Client: The target is a bacterial DUF5666 domain-containing protein.

Target sequence: MKKGLLSGIAAVTMMASNAAMADDLEGKVEAVDAGNQTFVVQGITFHVTKKTDYDDGLRQFGDLQVGQRVEVDFKYRDGKHYATEVELDRRD

Starting minibinder: SRLVYRLLFIVSFKTEEQAKEFEKRLLEDPEFKGFKVLGPEIYPEPNRVVNMIRAVVDSLEKAKRLKKLVEEIAKEVDPKSRTYFKMKEEYVNQ

A model of the two together, with the target as the first chain:
């Protein structure tokens, strides 16, 4: 079999636009680090800032607890994931 | 405007070696090479290592094919790996 396919991965240019970098996910809070102002959902460490919005049962970073199910809106920049909004993701 | 599907995968492994093996197999797969993706990106966390893959595809069939491929390779690397998948519809201008 010939190996002519070394250049097939263009992993690449999906998204330079600012609008295209906004994402969200949901899951249980796995860890909270008050010192670093971070929390973990789906294995991703999210950083909060003064501009992070809290909604639907959350008012501030200090309300986050391990085991809560949340939805996180986030952006990736400078090698880090920043939460732009965090909210409780449901209760019946 | 036209409809596209924005995909997010998070694949979790116990070790960085497993995450690198997953990345290698995925990047070498001929079917994967037909997709326009960002990643795999490896993020070490305290108790696991994750790969994040973001993609945009123009059909639901392509989304299903990529999902199947990611999950199959993840299970080949570690049957206990976990894959989180989320899909959003997005309208884009031509």
């Amino acid at each position: 079999m010939k190996k002519g396919l070394l250049s097939g991965i263009a992993a690449v240019t999906m998204m330079a636009s600012n609008a295209a970098m906004a994402d969200d996910l949901e899951g249980k809070v796995e860890a909270v680090d008050a010192g670093n102002q971070t929390f973990v959902v789906q294995g991703i460490t999210f950083h909060v800032t003064k501009k992070t919005d809290y909604d639907d049962g959350l008012r501030q970073f200090g309300d986050l607890q391990v085991g809560q199910r949340v939805e996180v809106d986030f952006k990736y920049r400078d090698g880090k994931h920043y939460a732009t909004e965090v909210e409780l993701d449901r209760r019946d | 405007s036209r409809l596209v599907y924005r995909l997010l995968f998070i694949v979790s492994f116990k070790t960085e070696e497993q995450a690198k093996e997953f990345e290698k197999r995925l990047l070498e797969d001929p079917e994967f090479k037909g997709f326009k993706v960002l990643g795999p990106e490896i993020y070490p966390e305290p108790n696991r290592v994750v790969n994040m893959i973001r993609a945009v595809v123009d059909s639901l069939e392509k989304a299903k094919r990529l999902k199947k491929l990611v999950e199959e390779i993840a299970k080949e690397v570690d049957p206990k790996s976990r894959t989180y998948f989320k899909m959003k519809e997005e309208y884009v201008n031509q």

Consultant: Every structure and binding outcome discussed here is computed rather than measured.

Client: What does Y43F do in the binder's second strand?

Consultant: Predicted binding is essentially unchanged. Although the pose shifts, phenylalanine rests against the target's Y76 and H81 as tyrosine does, suggesting that the hydroxyl is dispensable. The starting design remains the running best.

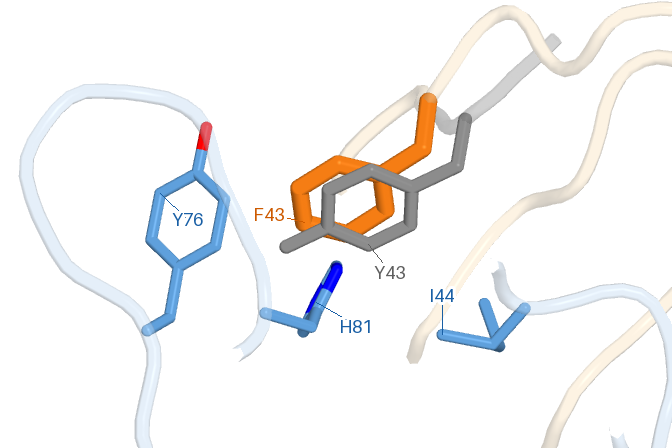
Y43F near the target's I44, Y76 and H81, with the old side chain gray, the new one orange and target residues blue. Each close-up shows one of several predicted models, with close polar atoms joined by dashes; the text counts only contacts that most of the models share.

Client: What about E28N and E76K in the helices, with V57S in the third strand?

Consultant: The combination is predicted to be tolerated, without a gain, so it is not kept. The pose moves, but none of these positions steadily touches the target before or after.

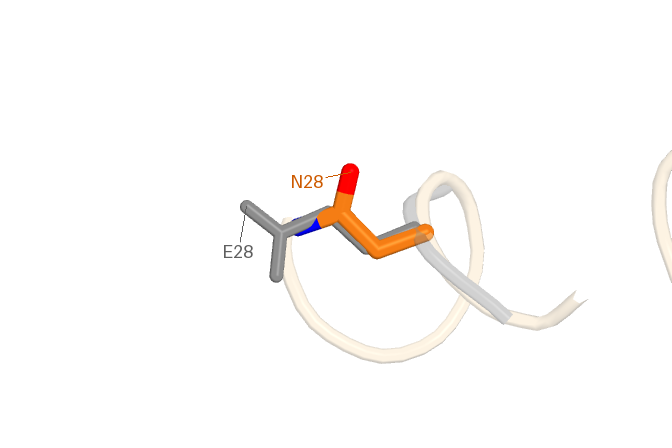
E28N, with the old binder overlaid on the new pose and no target residue close enough to draw.

Client: And L8R in the first strand, with E28Q?

Consultant: Predicted affinity falls, and the pair is dropped. The binder's L8 lies against the target's L25, while E28 has no lasting contact; the variant cannot be placed reliably. A charge may suit that greasy spot poorly, though L8R is not tested alone.

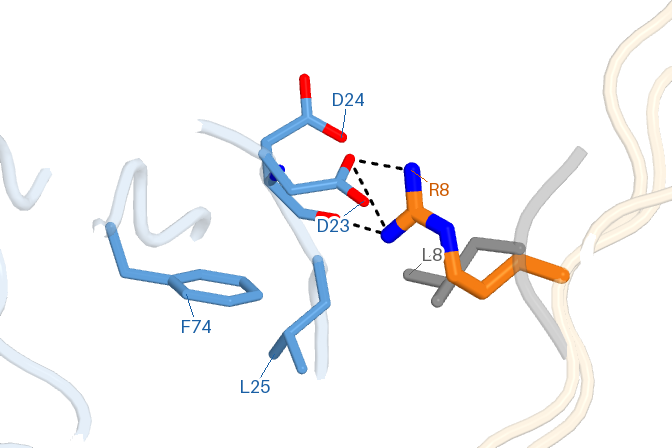
L8R near the target's D23, D24, L25 and F74.

Client: How does R6V in the first strand fare with K86H in the fourth?

Consultant: This variant is predicted to bind more weakly, with no dependable pose, and is set aside. The binder's R6 only grazes the target's D23, but K86 forms salt bridges with the target's D24, E26 and E71. Shorter, mostly neutral histidine probably serves that acidic cluster poorly, although either swap could contribute.

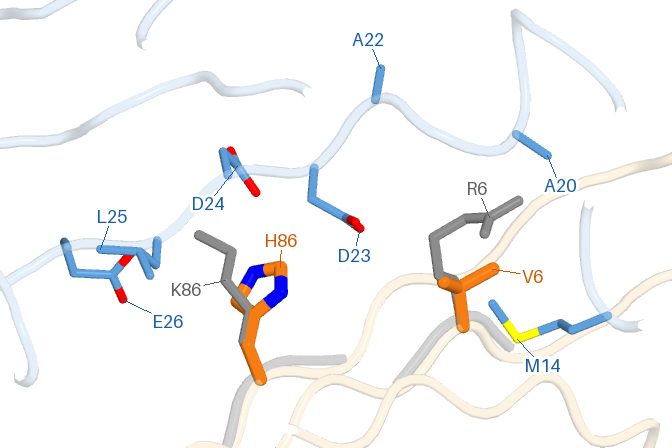
K86H and R6V overlaid on the earlier pose, near target residues including D23, D24 and E26.

Client: What happens with M52A in the third strand and Y84H in the fourth?

Consultant: Predicted binding is sharply reduced, so neither is kept. The binder's M52 nestles against the target's I44 and H81. Its Y84 covers the target's L25, E26 and Q42, and hydrogen-bonds to E26, backbone included. Both replacements are smaller and plausibly give up packing, but the variant's pose is too uncertain to tell.

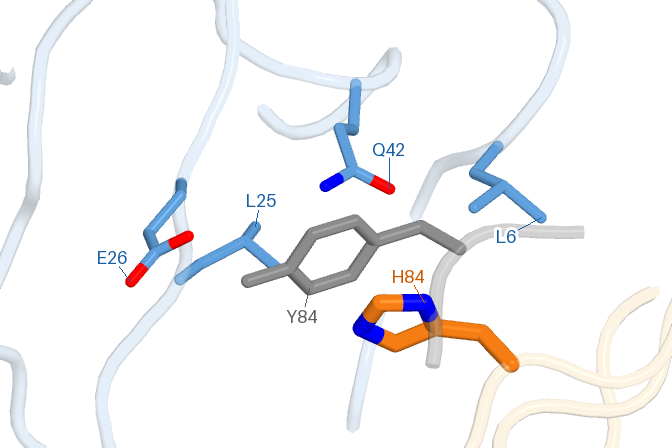
Y84H near the target's L6, L25, E26 and Q42.

Client: And Y84T alone?

Consultant: It is disfavored by the calculation and yields no reliable pose, so tyrosine stays. Threonine has a hydroxyl too, but presumably lacks the reach to bond with the target's E26 and the broad ring to cover L25 and Q42.

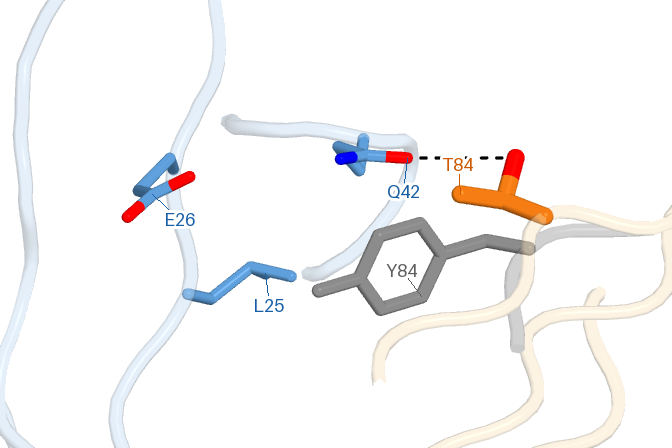
Y84T near the target's L25, E26 and Q42.

Client: Suppose I10V in the first strand joins P40L and Y43F in the second?

Consultant: Predicted affinity rises, and this becomes the running best. In a shifted pose, the binder's V10 still meets the target's I44, and F43 still meets the target's Y76 and H81. Neither proline nor leucine at binder position 40 makes steady contact. These contacts do not explain the gain, and no single swap can be credited.

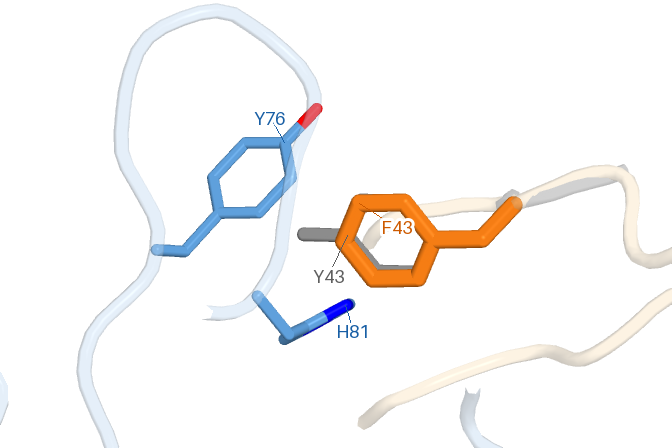
Y43F near the target's Y76 and H81, with the old binder overlaid on the new pose.

Client: What does L8Y do on that background?

Consultant: Predicted affinity drops, so leucine stays. The binder's L8 now only brushes the target's D24 and F74, whereas tyrosine presses against L25 and F74. However, the pose shifts, binder M52 loses target F74, and binder K86 loses its salt bridge to target E71. The larger ring seems to gain contact at its neighbors' expense.

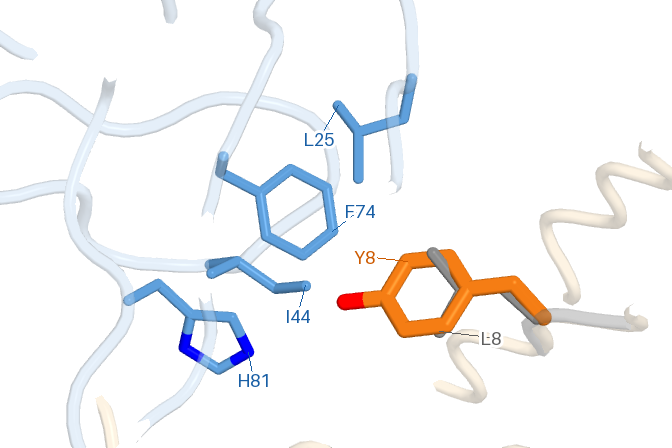
L8Y near the target's L25, I44, F74 and H81, with the old binder overlaid on the new pose.

Client: How about F43V and E45V, both in the second strand?

Consultant: Together they are predicted to be severely damaging and are discarded. The binder's F43 sits against the target's Y76 and H81, while E45 touches the target's I44 and hydrogen-bonds to T45, including its backbone. Valine offers neither a ring nor side-chain hydrogen bonds, which may be why no clear pose emerges.

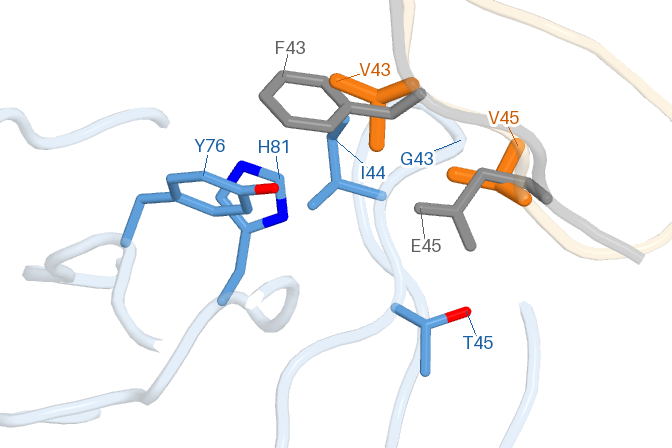
E45V and F43V overlaid on the earlier pose, near the target's G43, I44, T45, Y76 and H81.

Client: What about R6F, E45L and K86F?

Consultant: Predicted affinity falls steeply, and the running best stands. The binder's R6 only skims the target around D23, but E45 bonds to the target's T45, and K86 pairs with its acidic cluster. Hydrophobic side chains cannot supply those polar interactions. That is a likely cause, though the variant has no trustworthy pose and the swaps cannot be separated.

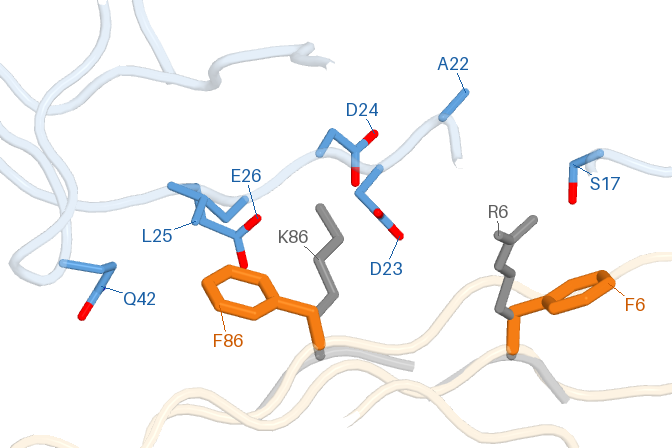
K86F and R6F overlaid on the earlier pose, near target residues including D23, D24 and E26.

Client: And K20D in the first helix, with E41G in the second strand?

Consultant: The pair is predicted to be advantageous and joins the running best. Neither original residue has steady contact, nor does the glycine, and the binder's D20 just brushes the target's K3. As the pose shifts, binder R48 trades a salt bridge with target E30 for a hydrogen bond to the backbone of target G43. The benefit may therefore be indirect.

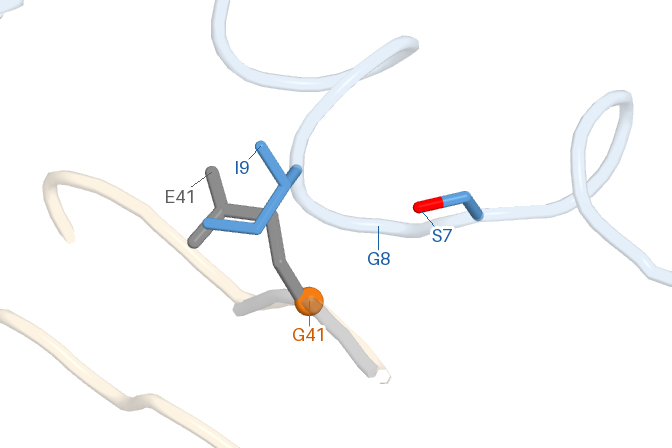
E41G near the target's S7, G8 and I9, with the old binder overlaid on the new pose.

Client: What does S12T do in the first strand?

Consultant: Predicted binding is improved, and the swap is carried forward. Serine makes no lasting contact, while threonine lightly touches the target's Q42. That is little to explain the gain; threonine's preference for strands may also help.

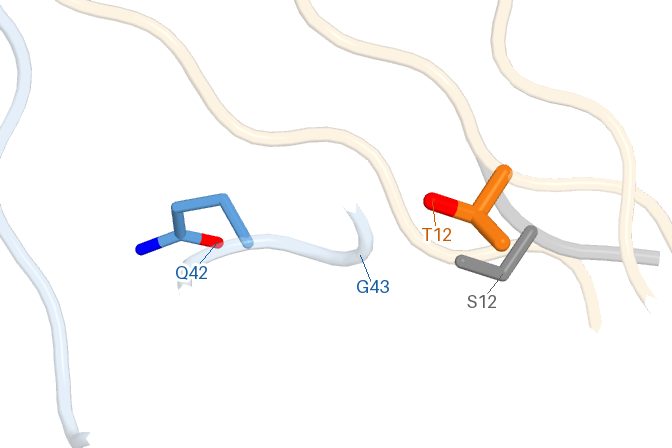
S12T near the target's Q42 and G43.

Client: How do R6K, E23R in the first helix and R48K in the third strand fare?

Consultant: The variant is predicted to bind far more weakly and is not kept. The pose shifts, and faint contacts vanish: binder position 6 leaves the target's A22 and D23, and position 23 leaves its I9. Binder K48 still touches target G43 but lacks arginine's backbone hydrogen bond. Preserving charge may not be enough there, though the other swaps could share the blame.

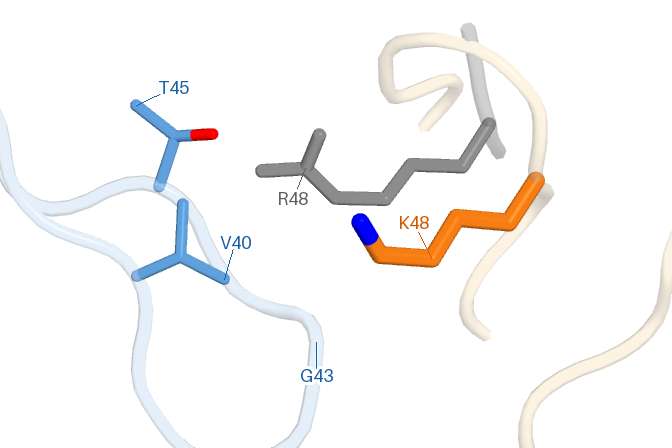
R48K near the target's V40, G43 and T45.

Client: What about E23Y, with I42V and F43Y in the second strand?

Consultant: This variant is favored by the calculation and becomes the running best. The pose shifts, and binder position 23 loses its light touch on the target's I9. Binder I42 lies against that same residue, whereas V42 only grazes the target's S7. The restored Y43 keeps the target's Y76 and H81 as partners. Nothing in these contacts accounts for the improvement.

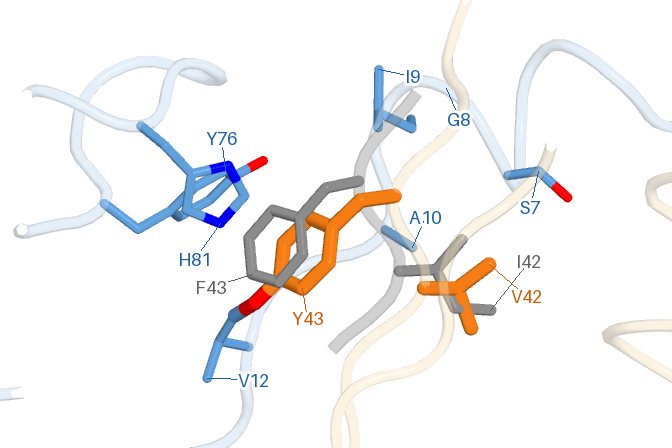
F43Y and I42V near target residues including S7, I9, Y76 and H81.

Client: And E45S alone?

Consultant: Predicted binding is greatly reduced, so glutamate stays. Serine loses the packing against the target's I44 and T45 and the hydrogen bonds to T45, probably because it is too short. In the shifted pose, binder R48 leaves the backbone of target G43 for target E30, and binder L8 regains target L25, without making up the loss.

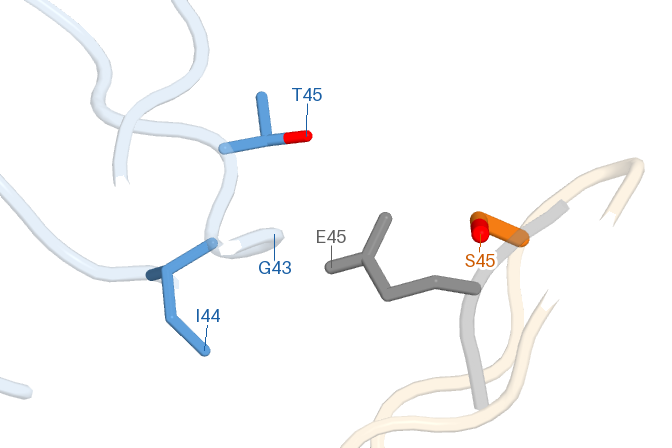
E45S near the target's G43, I44 and T45.

Client: What happens with F35Y, in a loop, and Y43F?

Consultant: Predicted affinity holds about level, so the running best stays. The pose shifts, but binder position 35 has no steady contact either way, and both rings at position 43 meet the target's Y76 and H81.

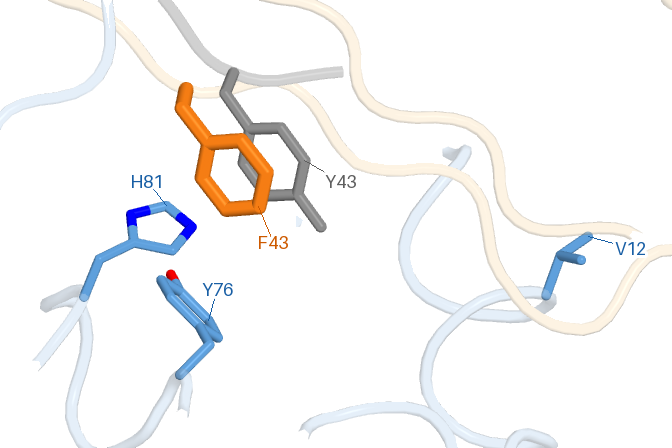
Y43F near the target's V12, Y76 and H81.

Client: Which design is best overall?

Consultant: The one carrying I10V, S12T, K20D, E23Y, P40L, E41G and I42V, with Y43 restored. It is predicted to bind much more tightly than the start, with a confidently modelled interface.

Final sequence: SRLVYRLLFVVTFKTEEQADEFYKRLLEDPEFKGFKVLGLGVYPEPNRVVNMIRAVVDSLEKAKRLKKLVEEIAKEVDPKSRTYFKMKEEYVNQ

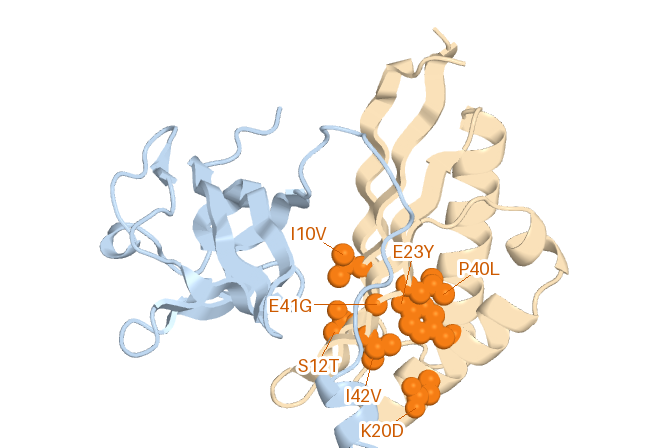
The final complex, with the target pale blue, the binder pale orange and side chains that differ from the start as orange spheres.

Client: What does this target want from a binder?

Consultant: The predictions favor strands that combine hydrophobic packing with well-placed polar groups. The clearest cases are binder E45, reaching the target's T45, and binder Y84, covering L25 and Q42 while bonding to E26. Position 43 takes tyrosine or phenylalanine against the target's Y76 and H81. Binder V10, V50 and M52 gather around the target's I44, and L38 meets its M15.

Positive side chains face the target's acids: binder K86 pairs with D24, E26 and E71, K88 with D24, R54 with D23, and R82 with E30. Binder R48 bonds to the backbone of target G43. Several of these roles rest on modelled contacts alone, and the gains come from peripheral or conservative swaps that leave the main contacts largely intact.

The predictions argue against serine at binder position 45, threonine at 84 and tyrosine at 8. From combined swaps, and so less certainly, they also discourage arginine at 8, hydrophobic residues at 45, losing the ring at 43, shrinking M52, and replacing R48 or K86.